The target is Snaclec coagulation factor IX-binding protein subunit A.

Target sequence: DCPSGWSSYEGHCYKPFKLYKTWDDAERFCTEQAKGGHLVSIESAGEADFVAQLVTENIQNTKSYVWIGLRVQGKEKQCSSEWSDGSSVSYENWIEAESKTCLGLEKETGFRKWVNIYCGQQNPFVCEA

Starting minibinder: NPLIDERARLEIRVRRTIRKIRAGEASEEEIDELFEDLNALMYKIRQSPDLSEAEKREQIAFIKSYFPQLNEALMQ

The two are predicted to dock like this:
């Protein structure tokens, strides 16, 4: 049985939250909402359809993405620390370069396609327990 | 700097929107647009060549502080 306000699908419980949190804060929120709670994992086309419908019914008119429980750990080789003239890079002015390793659902695809998103963006999300 | 001015104007929108949410008068569209604008401004600030790192951190911290306030209003 699922907690009040949660929807059941194939032995698991799901609840969308129209609150705007970073990926990490949303994941923590999900762990606090239910025993064994996490951001949703989507492991089949049937589950994808169920989650997409749940989002569509509960998170209307958003242009935001909707977080899911996947992040890709991007381990890029370290970039060269030298300018083309051979001088060392000692002054750095990076915009946060590792930016799009968290995944979400996009409204334009009916919340079915996964999109890489900056993990610090604040989006609604779906918890699964 | 125009991004700092934009942040100040958004803060006014945040306060107004919280009052409307609590009064049951905020539309879903205006709530969604506010969150989109807040996310977009954080991105613009991170990309700005005209703000120092200290200014970027300060302005981003202000914007981040608006989300818990808005979320709290939405949860009531």
């Amino acid at each position: 049985d699922c907690p009040s306000g949660w929807s059941s699908y194939e032995g698991h419980c799901y609840k969308p939250f129209k609150l705007y949190k970073t990926w990490d804060d949303a994941e923590r929120f999900c762990t606090e909402q239910a025993k064994g709670g996490h951001l949703v994992s989507i492991e089949s086309a049937g589950e994808a359809d169920f989650v997409a419908q749940l989002v569509t019914e509960n998170i209307q008119n958003t242009k935001s993405y909707v977080w899911i429980g996947l992040r890709v750990q991007g381990k890029e080789k370290q970039c060269s620390s030298e300018w083309s003239d051979g001088s060392s890079v000692s002054y750095e002015n990076w915009i946060e370069a590792e930016s799009k390793t968290c995944l979400g659902l996009e409204k334009e695809t009916g919340f079915r396609k996964w999109v890489n998103i900056y993990c610090g963006q604040q989006n609604p999300f779906v918890c699964e327990a | 700097n125009p991004l700092i001015d934009e942040r100040a104007r958004l803060e006014i929108r945040v306060r107004r929107t919280i009052r409307k949410i609590r009064a049951g008068e905020a539309s879903e569209e205006e709530i969604d647009e506010l969150f989109e604008d807040l996310n977009a401004l954080m991105y613009k600030i991170r990309q700005s060549p005209d703000l120092s790192e200290a200014e970027k951190r300060e302005q981003i911290a202000f914007i981040k502080s608006y989300f818990p306030q808005l979320n709290e209003a939405l949860m009531q």

All structures and binding effects described here are computed, not measured, and may be mistaken.

## Round 1: positions 28, 46 and 67

With E28R, R46E and F67L, the design is expected to be a weaker binder than the start, which is kept. Originally, E28 forms a salt bridge with target K18, R46 lies against target Y118, and F67 rests on target Y20 and Q122. The variant cannot be placed reliably, so its contacts are unknown. An arginine facing a lysine may be repelled, though any of the three replacements could contribute.

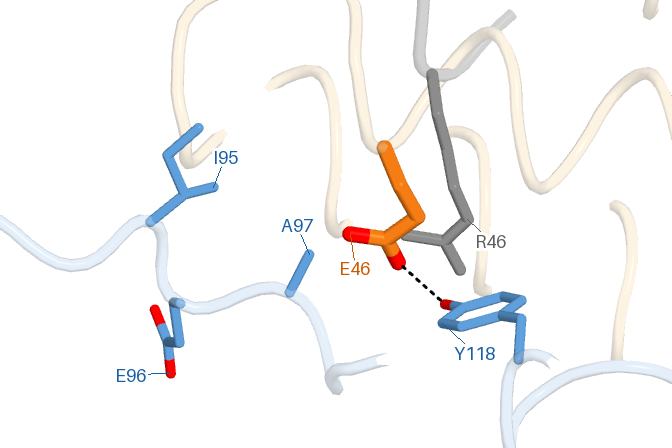
R46E near target I95, E96, A97 and Y118, with the old side chain gray, the new one orange and target residues blue. Dashes in these pictures mark polar contacts in a single prediction; some don't hold up in repeat predictions, and the text doesn't count them.

## Round 2: positions 35 and 71

F35N and N71Y are expected to give a much weaker binder and are dropped. In the starting design, F35 presses against target Y20, while N71 touches target L19 and Y20 and hydrogen-bonds to the latter's backbone. No dependable complex emerges for the variant. A bulky tyrosine probably cannot reproduce the bond made by asparagine's short amide.

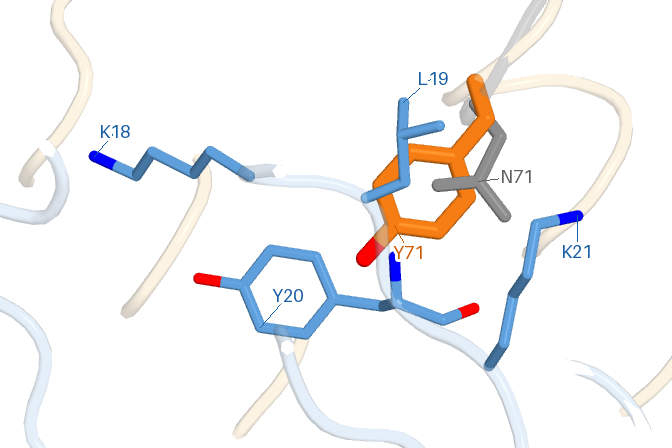
N71Y, overlaid on the earlier design's pose, beside target K18, L19, Y20 and K21.

## Round 3: positions 35 and 42

The variant carrying F35A and M42D is expected to be a much stronger binder and becomes the best design so far. A35 still touches target Y20, and binder I31 now joins it. Binder D32 gives up its salt bridge to target K18 and gains hydrogen bonds to target T62 and the K63 backbone. Position 42 merely trades a glancing contact with target Q122 for one with Y118.

Removing the phenyl ring may let helix 2 settle better around the target tyrosine, but neither replacement is tested alone.

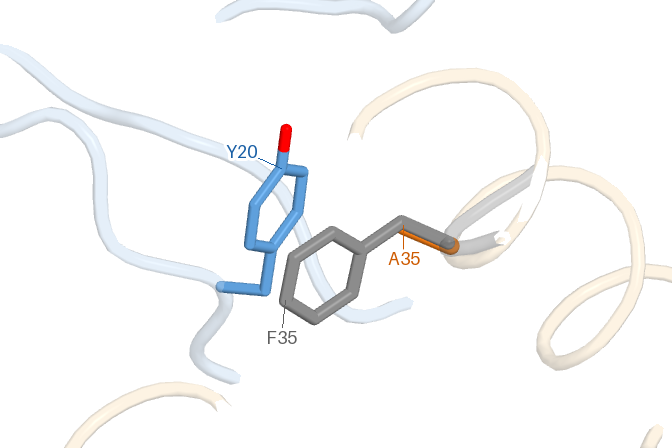
F35A beside target Y20.

## Round 4: positions 28 and 70

E28D with L70V is expected to bind about as well as the best design so far, and is not adopted. The shorter D28 keeps the salt bridge to target K18, while V70 loses only a faint contact with target Y20, which binder N71 now leans on. Either acid seems adequate at position 28.

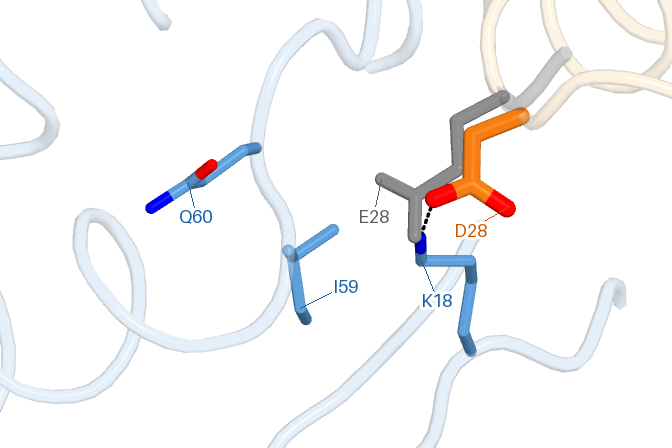
E28D near target K18, I59 and Q60.

## Round 5: positions 67 and 75

A much weaker binder is expected from F67K and M75F, so neither stays. Beforehand, F67 covers target Y20 and Q122, and M75 meets target L19. The new arrangement is too uncertain to read. Lysine may put a charge where a nonpolar ring fits better, and rigid phenylalanine may adapt less readily than methionine.

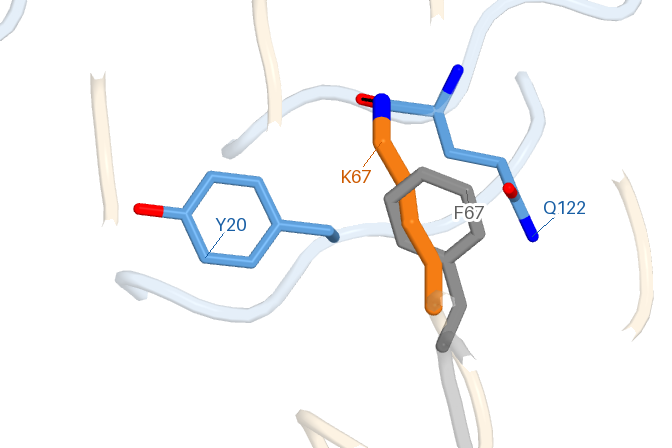
F67K beside target Y20 and Q122.

## Round 6: positions 33 and 74

E33D and L74I leave predicted binding essentially unchanged and are not carried forward. D33 preserves the salt bridge that E33 makes with target K63. I74 touches target L19 as well as Y20, and binder N71 gains contact with that tyrosine. Both replacements conserve the chemistry, and the added contacts bring no evident benefit.

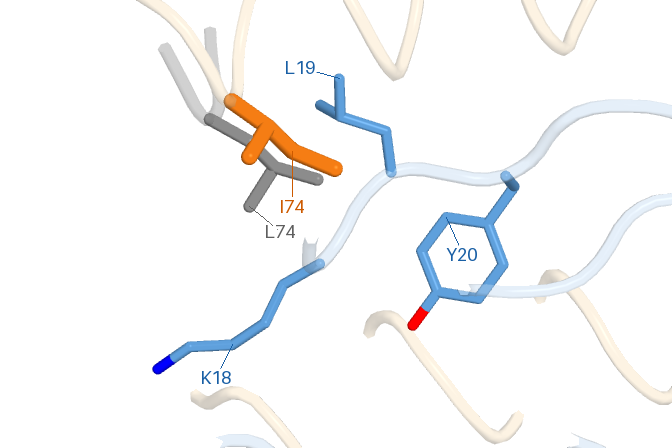
L74I near target K18, L19 and Y20.

## Round 7: positions 28, 32 and 74

Combining E28R, D32V and L74A is expected to make a much weaker binder, and the set is discarded. R28 still touches target K18 but cannot form a salt bridge with it. V32 sits against target N61, T62 and K63 without the hydrogen bonds that D32 makes to this loop. Binder positions 31 and 74 both lose contact with target Y20. Polar and nonpolar contacts disappear together, so the cost may be shared.

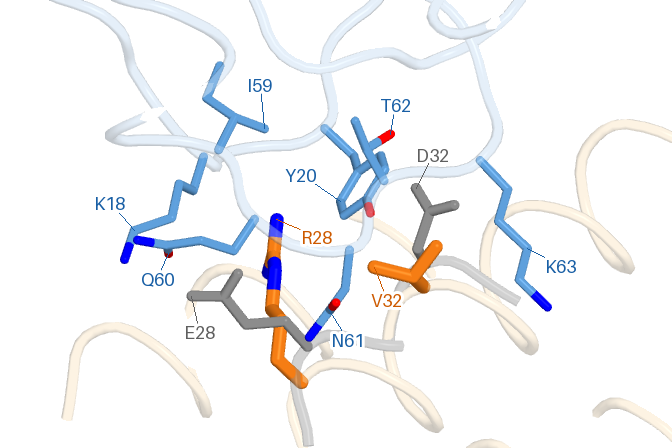
D32V and E28R near target K18, Y20 and the stretch from I59 to K63.

## Round 8: positions 48 and 62

With S48D and F62L, the design is expected to be a comparable binder, and the best design so far stands. Binder position 48 lies in a loop and position 62 in helix 3. Neither engages the target consistently before or after, which probably explains the indifference.

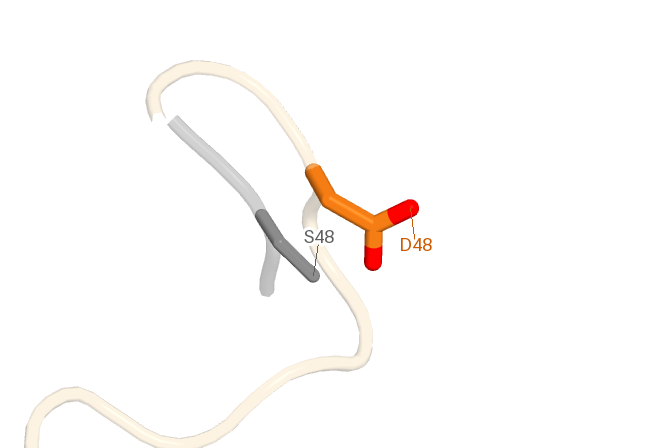
S48D, with no target residue close enough to be drawn.

## Round 9: positions 32 and 74

D32F and L74T yield what is expected to be a much weaker binder, and both are set aside. F32 lies against target N61, K63 and S64, but its ring cannot replace aspartate's hydrogen bonds. T74 only grazes target K18 and L19, whereas L74 rests on target Y20. As in round 7, nonpolar contact at position 32 seems a poor substitute, although position 74 changes both times too.

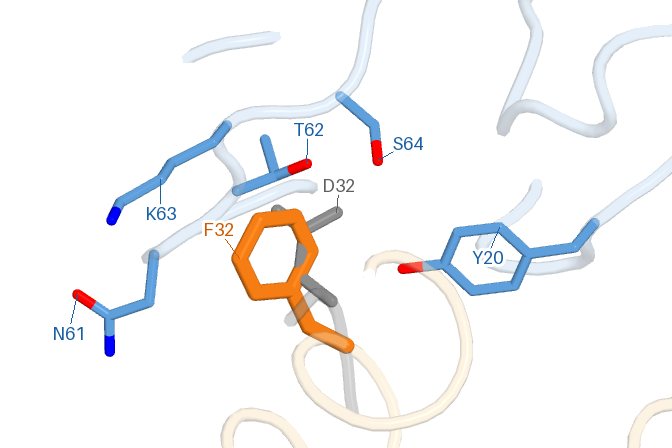
D32F among target Y20, N61, T62, K63 and S64.

## Round 10: positions 47 and 71

The design with Q47Y and N71L is expected to be a much weaker binder and is not kept. Q47 has no lasting target contact, whereas N71 touches target L19 and bonds to the target Y20 backbone. The variant has no trustworthy bound structure. Leucine is close to asparagine in size but lacks its amide, so loss of that hydrogen bond is a plausible cause.

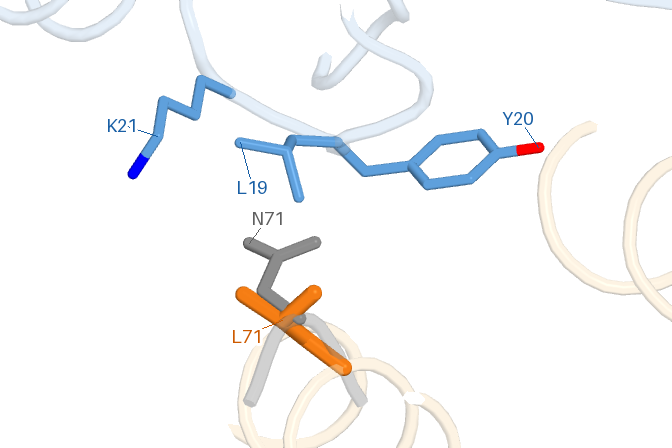
N71L beside target L19, Y20 and K21.

## Round 11: positions 36 and 64

E36H and K64S are expected to give a stronger binder, and both join the best design so far. E36 only brushes target K63, while H36 lies against it. S64 on the binder picks up a light contact with target Q122, and binder N71 adds packing against target Y20. Histidine's ring may offer the lysine a better surface, though its effect cannot be separated from that of K64S.

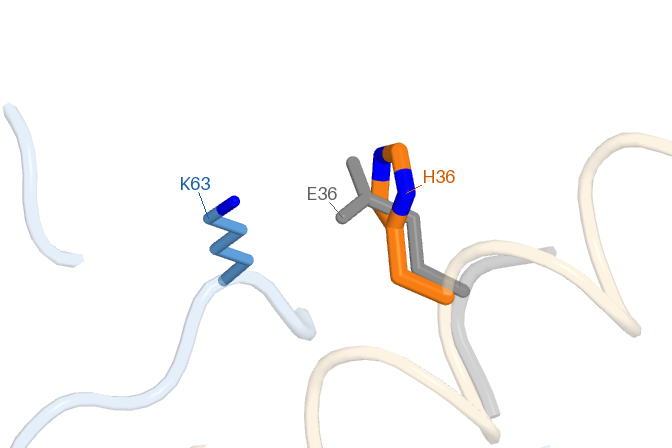
E36H beside target K63.

## Round 12: positions 15 and 47

No real change in binding is expected from R15A and Q47V, which are left out. These positions, in helices 1 and 2, make no persistent target contact with either their old or their new side chains.

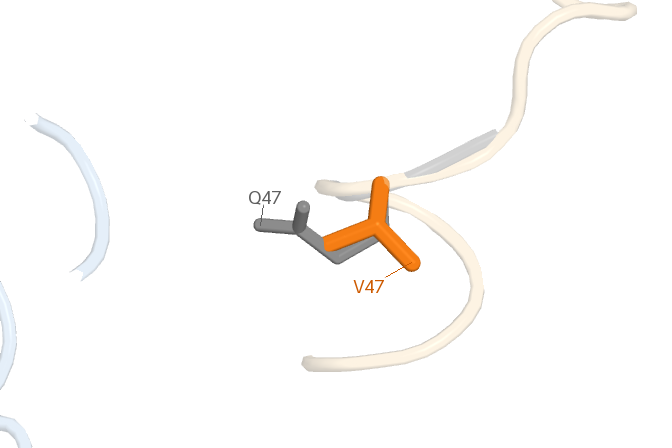
Q47V, with the old binder overlaid on the new pose and no target residue near enough to draw.

## Round 13: positions 31, 67 and 74

Together, I31S, F67L and L74F are expected to produce a much weaker binder and are dropped. All three original side chains touch target Y20. L67 retains contact with target Y20 and Q122, but the small, polar S31 scarcely reaches the tyrosine, and F74 loses hold of target L19 and Y20. The likely cost is a thinner nonpolar shell around the tyrosine.

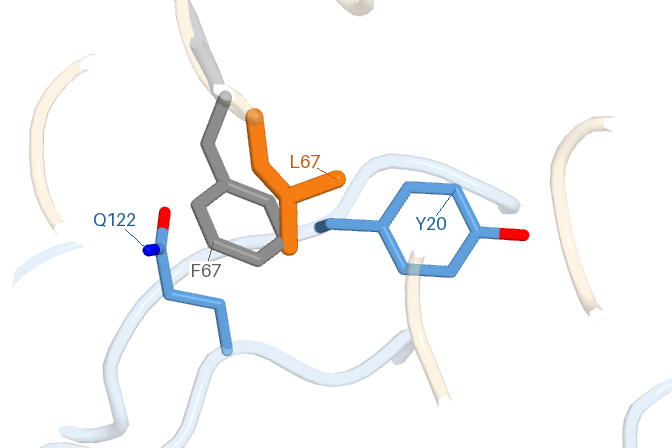
F67L beside target Y20 and Q122.

## Round 14: positions 32, 35 and 74

With D32E, A35V and L74Y, the design is expected to be a weaker binder, so the best design so far remains. E32 keeps hydrogen bonds to target Y20 and S64 but loses those to target T62 and the K63 backbone, suggesting that the acid's length matters. V35 still touches target Y20. Y74 leaves target L19 and Y20 to hydrogen-bond with K18, and binder N71 also loses its packing against target Y20.

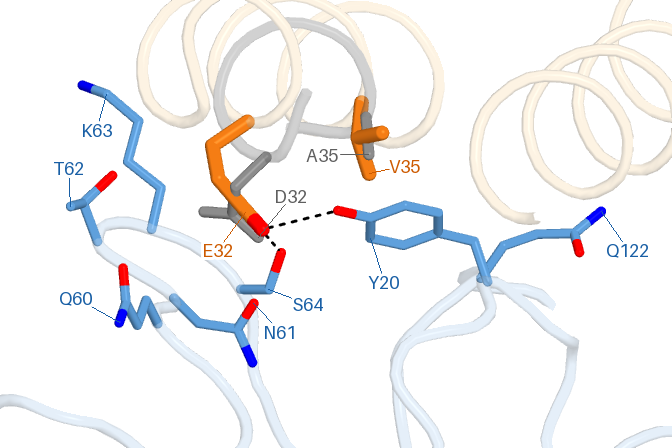
D32E and A35V near target Y20, Q122 and the stretch from Q60 to S64.

## Round 15: positions 33, 43 and 74

A stronger binder is expected from E33N, Y43H and L74I, and all three are carried forward. N33 gives up the salt bridge to target K63 and only skims it, while position 43 still has no regular target partner. I74 touches target L19 and Y20 as L74 does, and binder E28 gains packing against target K18. These contacts do not clearly explain the gain, especially as L74I brings none alongside E33D in round 6.

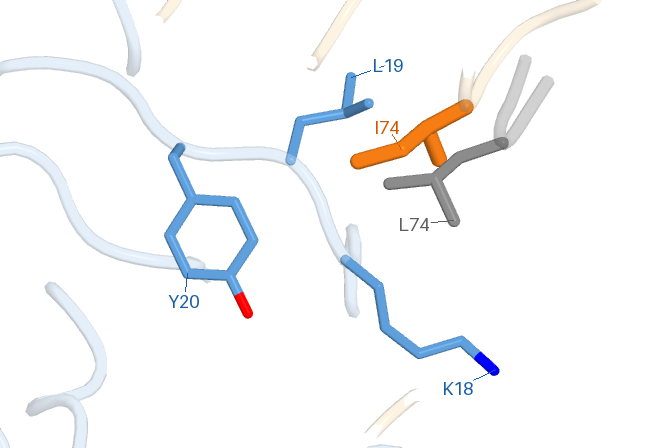
L74I beside target K18, L19 and Y20.

## Round 16: positions 46 and 71

R46Y with N71Q is expected to be a much weaker binder and is not adopted. Y46 touches target S99 and Y118 but lacks arginine's hydrogen bond to the latter. Q71 keeps target L19 while losing Y20, including the backbone bond. The binder shifts, gaining contacts with target K63, K100 and Y118, while its I74 leaves target L19 and Y20. The longer amide may fit poorly, or Y46 may drive the shift.

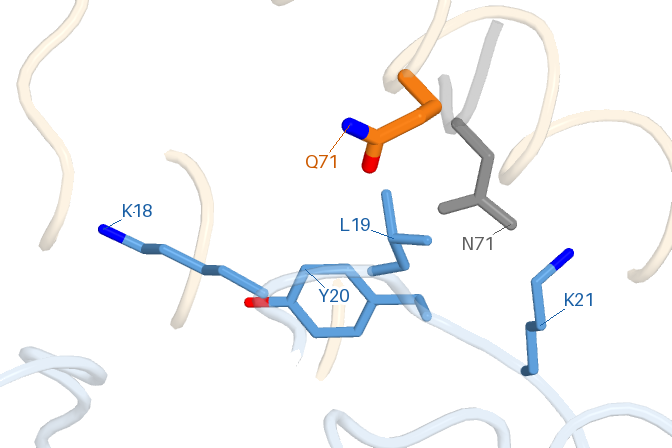
N71Q near target K18, L19, Y20 and K21.

## The final design and what the target favors

The best design overall comes from round 15. It carries E33N, F35A, E36H, M42D, Y43H, K64S and L74I, and is expected to be a much stronger binder than the start, with a confidently modelled interface.

Final sequence: NPLIDERARLEIRVRRTIRKIRAGEASEEEIDNLAHDLNALDHKIRQSPDLSEAEKREQIAFISSYFPQLNEAIMQ

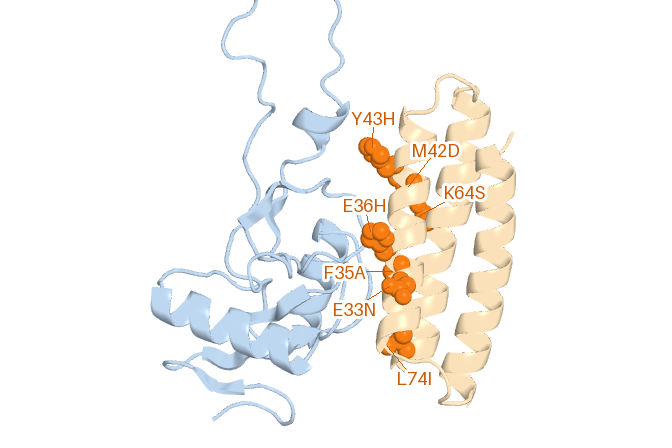
The whole final complex, with the target pale blue, the binder pale orange and side chains that differ from the start as orange spheres.

The predictions favor nonpolar side chains around target L19 and Y20, supplied by binder I31, F67, I74, M75 and a small A35. They also favor short polar side chains that bond to the target's loops: D32 for target Y20 and T62 to S64, and N71 for the target Y20 backbone. Around this core, an acid at position 28 pairs with target K18, H36 meets target K63, and R46 bonds to target Y118. Binder N39, never varied, contacts target Q121 and Q122.

Predicted binding falls in every variant that replaces binder D32, R46, F67 or N71. The predictions also argue against arginine at 28, serine at 31, and small or aromatic residues at 74. Because the replacements always come in groups, each of these preferences is an inference.